Side-chain edits in a helical minibinder against an actinomycete VOC family protein

The target is a VOC family protein from Actinomycetes, possibly one domain of it: MELQRLHTSDIGAAMAFYREAFGWEFDDLGFGTMVRRPGYGDHLEATTDPDIRQRQADVNTPPGFEDAVAWFALAAPGEPPHWHVAFAVADRDRTVADAKRLGARILSEDDTEWTRAALIRDPQGAEFTASQFTPPSG

The starting design is a 68-residue minibinder: SEEELKENIAEAELLFDQLDLLIGMLESAKAFAKRHNTKEIREKVKELDRVLRKWAKVYFEQMEKVNQ

Modelled complex:
Amino acid sequence: MELQRLHTSDIGAAMAFYREAFGWEFDDLGFGTMVRRPGYGDHLEATTDPDIRQRQADVNTPPGFEDAVAWFALAAPGEPPHWHVAFAVADRDRTVADAKRLGARILSEDDTEWTRAALIRDPQGAEFTASQFTPPSG
Amino acid sequence: SEEELKENIAEAELLFDQLDLLIGMLESAKAFAKRHNTKEIREKVKELDRVLRKWAKVYFEQMEKVNQ
Repeated sequence: MELQRLHTSDIGAAMAFYREAFGWEFDDLGFGTMVRRPGYGDHLEATTDPDIRQRQADVNTPPGFEDAVAWFALAAPGEPPHWHVAFAVADRDRTVADAKRLGARILSEDDTEWTRAALIRDPQGAEFTASQFTPPSG
Repeated sequence: SEEELKENIAEAELLFDQLDLLIGMLESAKAFAKRHNTKEIREKVKELDRVLRKWAKVYFEQMEKVNQ
């Protein structure tokens, strides 16, 4: 699954652009910006999961989460603005080993409570994250 | 039925996309907390962690239908 995350040097300017271009809406959560597409939750309810709103209410997801489609974060110093791609993988270490064999550079690895991830630069210079879902307590 | 299995898979994929977004939000909140370790951000991290654990259960229950 691909997670849509924008790394940008100017979150305010990005919000203005995507609001005008796509009609997106935004919630500043203090630690980042949640991006909503109006009507997305209605679409999901109609096409994929008729119970989605109740499931979210039962769990108390963030307000507006039913419409969430992306996340905006401030780019690191020197990092050019870009849409960052993350791919779900079955085994982060196996993906890293394969990537090295195929000529990629492993820029970093990060183990968290929920994921084992690697930031990878392919031989042509494109960057992506490989992320293994590793939930606590299995 | 084949149609029921396809529907269960599509639901599981949707639930995982939302789970992955919640994980990303939690990681962002934790990273922000390293720079600005306030009571407010610590409470946001705790709430996101609680929500994420509950959503993971929803996802695993759906995966039981897929794997039955």

Two binder helices lie across a largely hydrophobic site. The first meets target Met1, Leu3, Phe65 and Trp71, the second meets target Val59 and Thr61, and both reach target Phe31, Trp114 and Phe133. The site also includes the target's charged Asp49, Arg55 and Glu113.

All structures and binding outcomes here come from computation, and none from experiment. Each trial applies two binder edits to the reference, meaning the best design so far, so neither edit is seen in isolation.

Trial 1 makes Asp49→Thr and Ala56→Lys in the starting design. The aspartate sits near the like-charged target Glu113, and the alanine rests on target Trp114. The variant is predicted to bind worse. Thr49 has no steady partner, while Lys56 reaches target Trp114, Pro135 and the Pro136 backbone. Fitting a long, charged side chain into this nonpolar spot may cost more than relieving the repulsion gains.

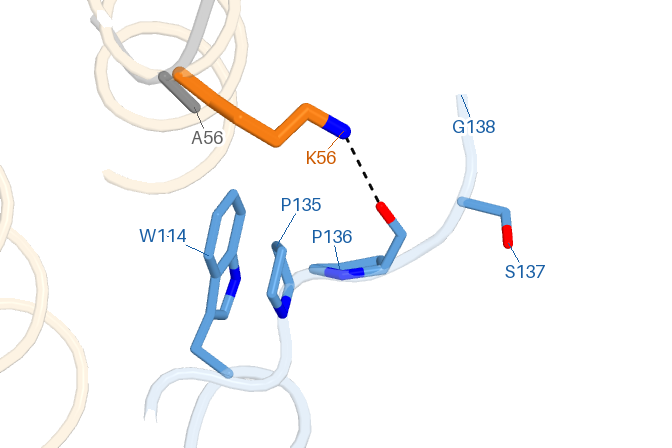
Ala56→Lys near target Trp114, Pro135 and Pro136, with the old side chain gray, the new one orange and target residues blue. Dashes in these pictures mark polar contacts in a single prediction; the text goes by what most predictions agree on, which may be fewer bonds.

Trial 2 pairs Met25→Val with Lys30→Tyr in the first helix, where the methionine touches target Trp71 and the lysine grazes target Glu113. Predicted affinity is lower. Val25 meets target Phe31 and Trp71, Tyr30 finds no partner, and several second-helix contacts disappear. Short, branched valine may suit this helical position less well than flexible methionine.

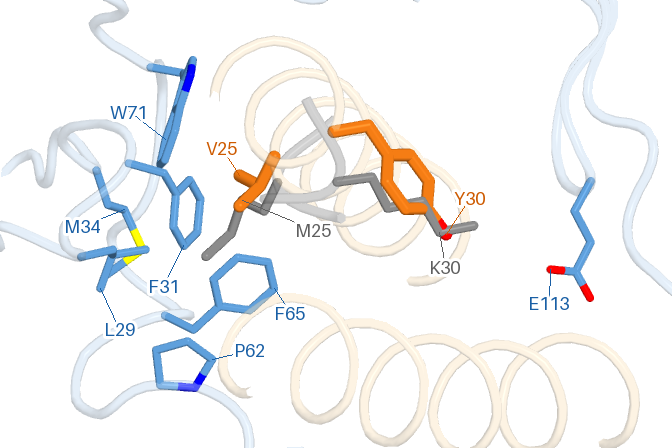
Met25→Val and Lys30→Tyr with target Phe31, Trp71 and Glu113.

Trial 3 introduces Ala29→Leu and Phe32→Asp, both at positions touching target Phe31. The pair is predicted to impair binding. Leu29 keeps that contact, Asp32 loses it, and binder Ser28 loses its hydrogen bond to target Trp71. Lost aromatic packing and crowding by leucine are both plausible causes.

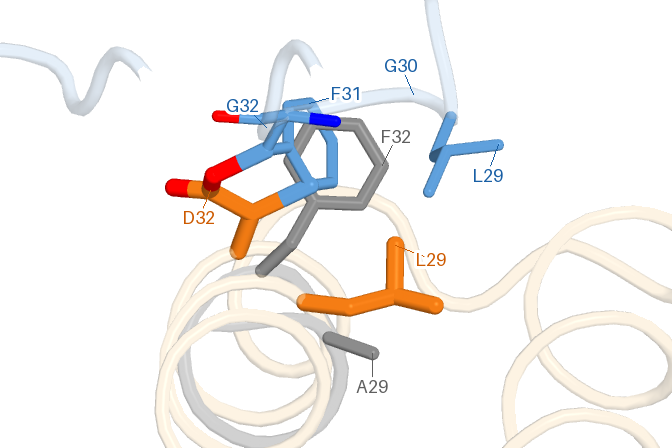
Ala29→Leu and Phe32→Asp beside the target loop from Leu29 to Gly32.

Trial 4 combines Asp20→Met with Trp55→Tyr. The aspartate only brushes target Leu3, while the tryptophan spans target Ile52, Arg55, Gln56 and Val59. This design is predicted to bind better and becomes the reference. Met20 settles against target Leu3 and Phe133, and Tyr55 retains target Gln56 and Val59. Replacing a charge beside hydrophobic residues probably helps, although the tyrosine may also contribute.

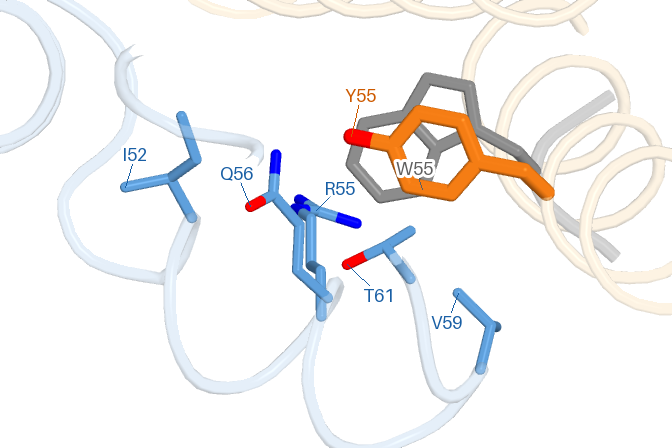
Trp55→Tyr with target Ile52, Arg55, Gln56 and Val59.

Trial 5 tests Arg35→Thr and Tyr55→Val. The arginine hydrogen-bonds to the backbone of target Leu74, and the tyrosine lies on target Gln56 and Val59. The change is predicted to be damaging. Thr35 makes no lasting contact and Val55 only skims the target, suggesting that one or both side chains fall short of the surface.

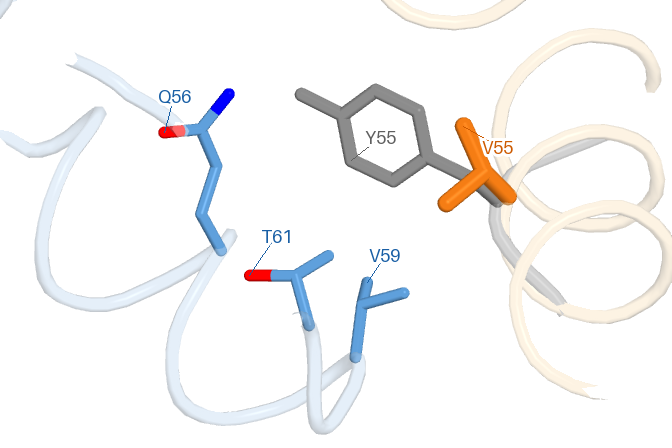
Tyr55→Val with target Gln56, Val59 and Thr61.

Trial 6 makes Glu11→Phe and Glu27→Ala. Binder Glu11 lies near target Asp49, and binder Glu27 hydrogen-bonds to target Thr112 and Thr115. The variant is predicted to bind worse. Phe11 leans on target Arg55 and Gln56, Ala27 has no partner, and binder Leu14 shifts from target Thr48 to Ile52. The ring may disturb nearby packing, and the lost hydrogen bonds may add to the cost.

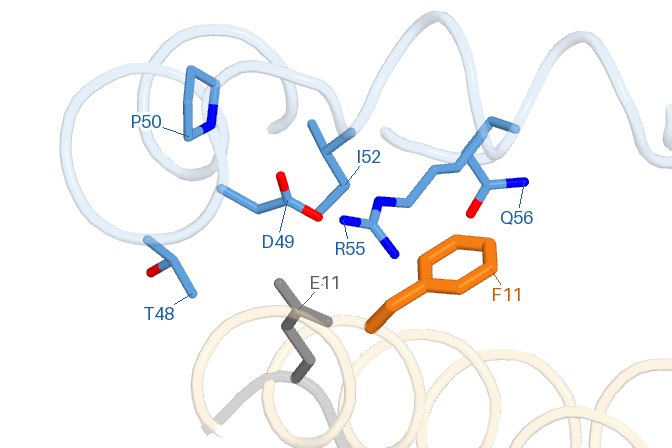
Glu11→Phe with target Asp49, Arg55 and Gln56.

Trial 7 brings in Met20→His and Tyr55→His. The methionine contacts target Leu3 and Phe133, and the tyrosine target Gln56 and Val59. Predicted affinity is lower. His20 touches target Met1 and Phe133 but loses Leu3, while His55 makes only glancing contacts. Polar histidine is probably a poorer match for the hydrophobic patch facing position 20.

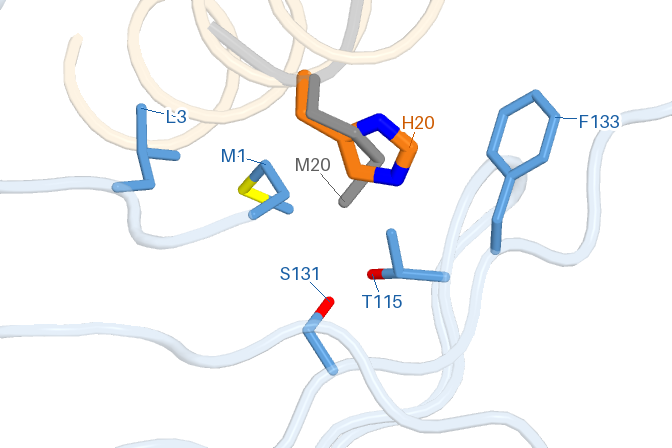
Met20→His with target Met1, Leu3 and Phe133.

Trial 8 applies Phe16→Tyr and Leu52→Val. The phenylalanine touches target Met1, Ala88 and Phe133, and the leucine target Trp114. The pair is predicted to improve binding, and both edits enter the reference. Tyr16 keeps target Met1 and Phe133, Val52 keeps target Trp114, and binder Leu21 and Met25 gain target Val69 and Phe65, respectively. The smaller valine may let the helices seat differently, but the local contacts offer no clear explanation.

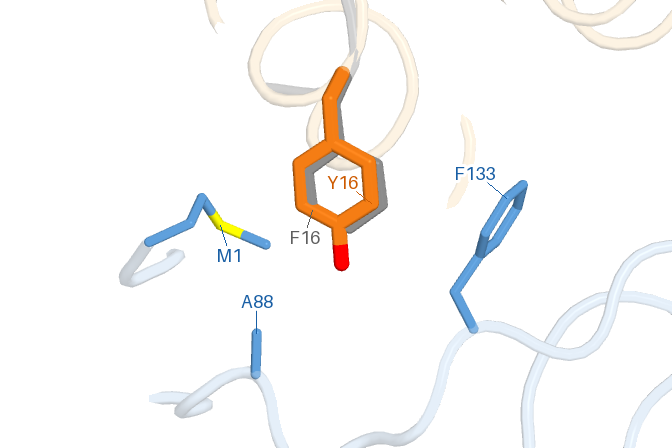
Phe16→Tyr with target Met1, Ala88 and Phe133.

Trial 9 joins Ala29→Tyr to Arg35→Met, replacing residues that touch target Phe31 and Ala76, respectively. The result is predicted to bind worse. Tyr29 spreads over target Leu29, Phe31 and Gly32, but Met35 has no steady contact and binder Leu21 and Met25 lose their recent gains. Bulk at position 29 may hold the helix away from the target.

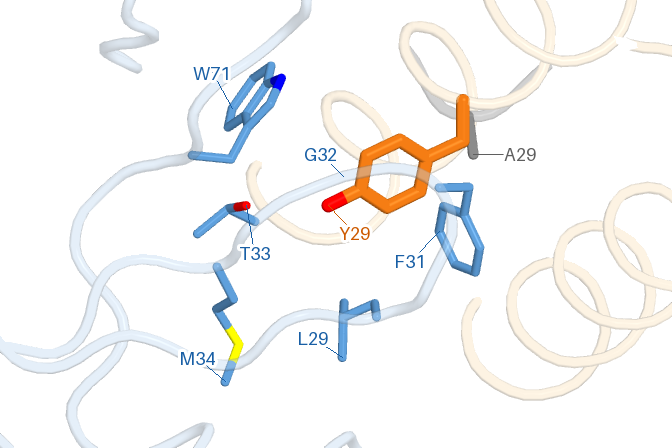
Ala29→Tyr with target Leu29, Phe31 and Gly32.

Trial 10 tests Tyr16→Met and Arg35→Phe. The tyrosine lies against target Met1 and Phe133, and the arginine against target Ala76. The edits are predicted to be tolerated, and the reference stays as it is. Met16 holds target Phe133, while Phe35 finds no partner. Neither a ring at position 16 nor the arginine's contact appears essential, though new hydrogen bonds from binder Gln18 to target Asp49 and Arg55 may compensate.

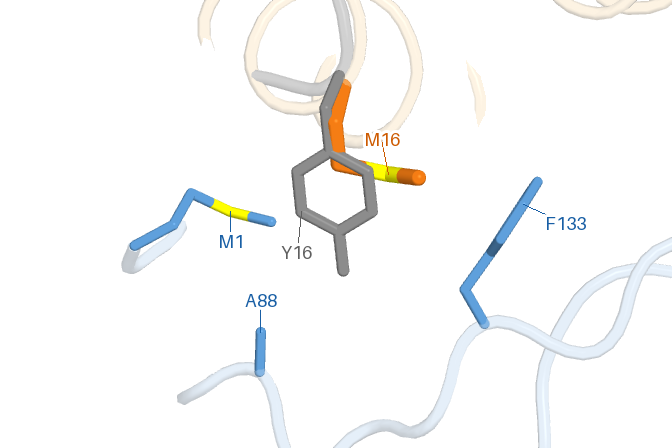
Tyr16→Met with target Met1, Ala88 and Phe133.

Trial 11 places Leu22→Pro and Ile23→Val in the middle of the first helix. The leucine touches target Phe65, and the isoleucine bridges target Trp114 and Phe133. Predicted affinity is far lower. Pro22 still meets target Phe65, but Val23 loses target Phe133 and binder Leu14 leaves target Leu44 and Thr48. Proline cannot donate a backbone hydrogen bond and probably distorts the helix.

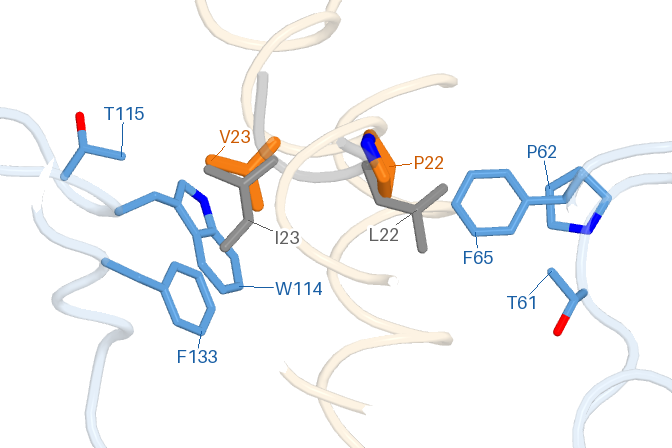
Leu22→Pro and Ile23→Val with target Phe65, Trp114 and Phe133.

Trial 12 makes Glu11→Asp and Val51→His. The glutamate forms a salt bridge with target Arg55 close to target Asp49, and the valine rests on target Thr61. The pair is predicted to impair binding severely. Asp11 keeps both the bridge and the repulsion, His51 has no stable contact, and binder Leu14, Met25 and Lys54 lose packing. A shorter acid or a poorly fitting histidine could unseat the helices, but the contacts do not fully explain so large a drop.

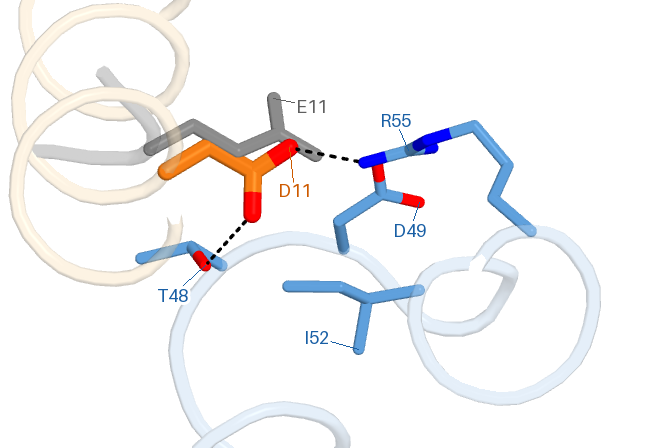
Glu11→Asp with target Thr48, Asp49 and Arg55.

Trial 13 introduces Gly24→His and Ala29→Ile. The glycine lies just within reach of target Leu3 and Trp71, and the alanine touches target Phe31. The change is predicted to be damaging. His24 contacts target Leu3 and Trp71 and hydrogen-bonds to target Arg5, while Ile29 keeps target Phe31. Binder Met20, however, loses target Met1 and Leu3, so the added bulk may displace existing packing.

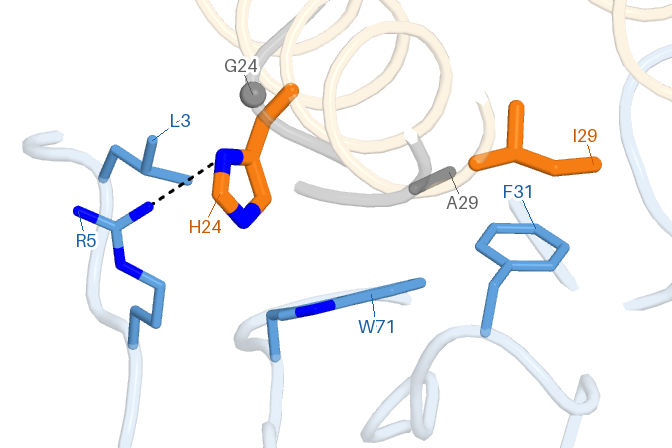
Gly24→His and Ala29→Ile with target Leu3, Arg5, Phe31 and Trp71.

Trial 14 combines Tyr16→Leu and Met20→Leu. Both old residues touch target Met1 and Phe133, and the methionine also reaches target Leu3. Predicted affinity is about the same, and neither edit is kept. Leu16 retains target Phe133 and Leu20 reproduces the methionine's contacts, suggesting that hydrophobic character matters more here than exact shape.

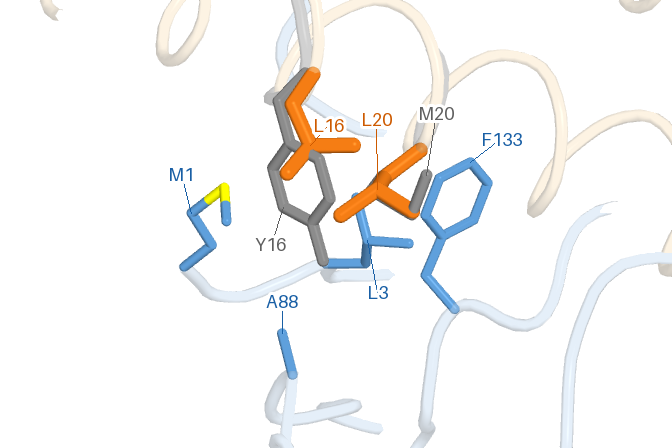
Tyr16→Leu and Met20→Leu with target Met1, Leu3 and Phe133.

Trial 15 pairs Glu11→Leu with Glu47→Tyr. Binder Glu11 bridges to target Arg55 beside the like-charged target Asp49, and binder Glu47 hardly reaches target Asn60. The pair is predicted to be advantageous and is carried forward. Leu11 lies against target Asp49, while Tyr47 rests on target Pro62 and hydrogen-bonds to the backbone of target Asn60 and Thr61. Relief of repulsion, the new hold on the loop, or both apparently outweigh the lost salt bridge.

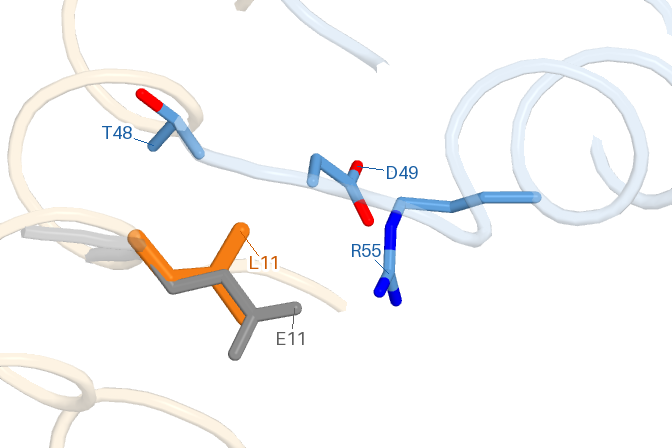
Glu11→Leu with target Thr48, Asp49 and Arg55.

Trial 16 makes Lys44→Gln and Arg50→Lys in the second helix. The old lysine runs along target Leu29, Gly30 and Phe31, whereas the arginine has no steady partner. The edits are predicted to be tolerated but are not adopted. Gln44 only grazes target Leu29 and Lys50 stays free, so the packing at position 44 seems to contribute little.

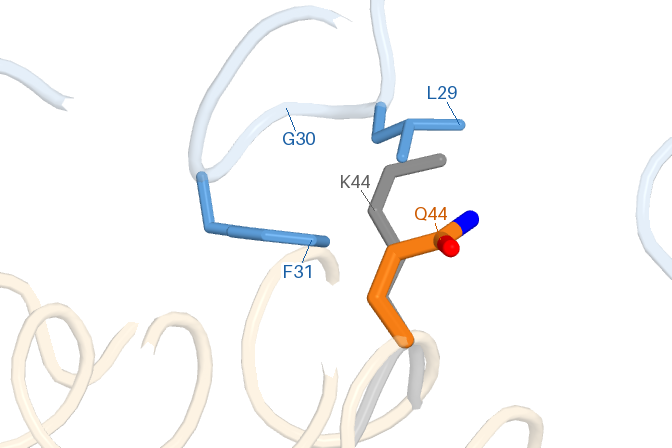
Lys44→Gln with target Leu29, Gly30 and Phe31.

Trial 17 tests Tyr16→Phe and Lys44→Arg. The tyrosine contacts target Met1 and Phe133, and the lysine the target loop from Leu29 to Phe31. Predicted binding is essentially unchanged, and the reference stands. Phe16 regains target Ala88, while Arg44 trades target Phe31 for a hydrogen bond to the target Leu29 backbone. The hydroxyl at position 16 appears dispensable, hinting that Val52 mattered in trial 8 without proving it.

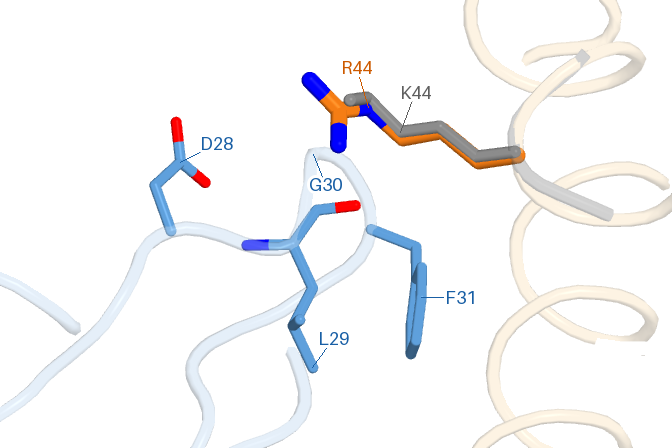
Lys44→Arg beside the target stretch from Asp28 to Phe31.

Trial 18 applies Glu27→Ser and Tyr55→Asp. The glutamate touches target Thr112, and the tyrosine hydrogen-bonds to target Gln56 while covering target Val59 and Thr61. The variant is predicted to bind about as well as the reference, which is retained. Ser27 loses contact and Asp55 scarcely reaches target Val59. New contacts from binder Phe32 and Arg35 to target Leu74 may offset these losses.

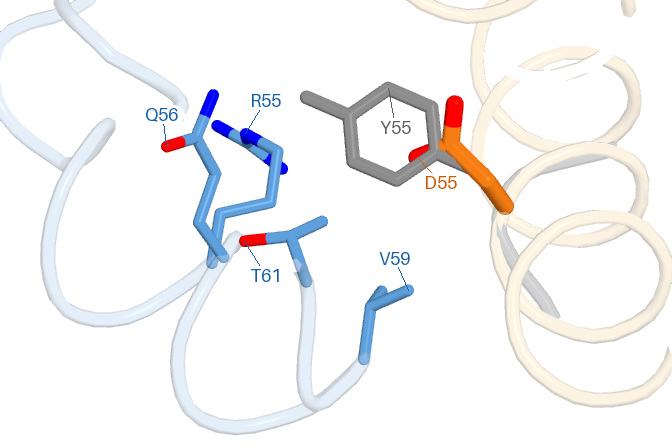
Tyr55→Asp with target Arg55, Gln56, Val59 and Thr61.

Trial 19 combines Phe32→Val and Tyr55→Val. The phenylalanine meets target Phe31, and the tyrosine target Gln56, Val59 and Thr61. Predicted affinity is lower. Val32 keeps target Phe31, Val55 keeps only target Val59, and binder Leu21 loses target Leu3 and Val69. Since aspartate is tolerated at position 55, the smaller side chain at 32 or valine's modest helix preference may matter more than losing the tyrosine ring.

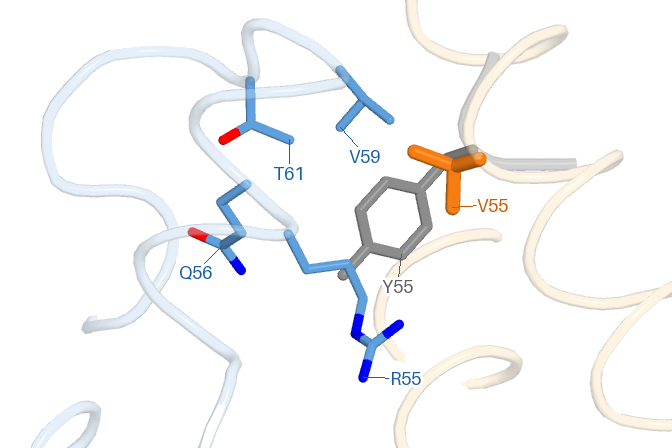
Tyr55→Val with target Arg55, Gln56, Val59 and Thr61.

The best design overall comes from trial 15 and is predicted to bind far better than the start, with a confidently modelled interface. It carries Glu11→Leu, Phe16→Tyr, Asp20→Met, Glu47→Tyr, Leu52→Val and Trp55→Tyr.

Its sequence is: SEEELKENIALAELLYDQLMLLIGMLESAKAFAKRHNTKEIREKVKYLDRVVRKYAKVYFEQMEKVNQ

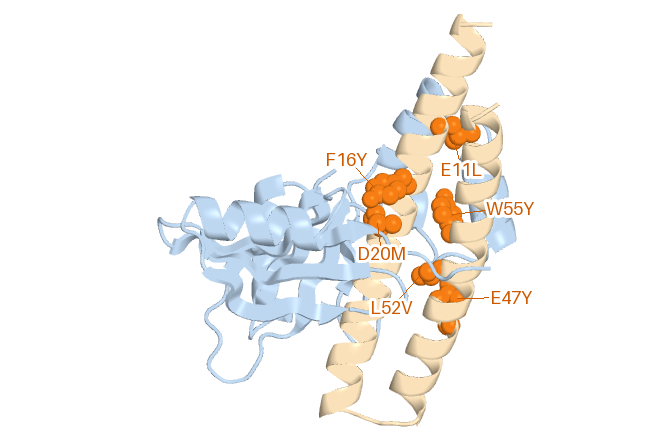
The final complex, with the target pale blue, the binder pale orange and side chains that differ from the start as orange spheres.

Against this target, the predictions favor an unbroken first helix with a hydrophobic face. Binder Leu21, Leu22 and Met25 cover the surface around target Phe65 and Trp71, binder Ile23 spans target Trp114 and Phe133, and binder Phe32 meets target Phe31. By target Met1, Leu3 and Phe133, binder position 20 suits methionine or leucine, and position 16 accepts phenylalanine, tyrosine, methionine or leucine. The favored combination also places leucine at 11 beside target Asp49, tyrosine at 47 on the target loop from Asn60 to Pro62, and compact nonpolar residues at 51, 52 and 56 against target Thr61 and Trp114. Position 44 is permissive, and position 55 carries tyrosine but does not strictly need a ring.

The predictions disfavor designs with proline inside the first helix, bulky residues at 24 or 29, aspartate or histidine at 20, aspartate or phenylalanine at 11, histidine at 51, valine or histidine at 55, or lysine at 56. Each preference is inferred from paired edits. Together they suggest that a new contact improves predicted binding mainly when it leaves the central hydrophobic packing intact.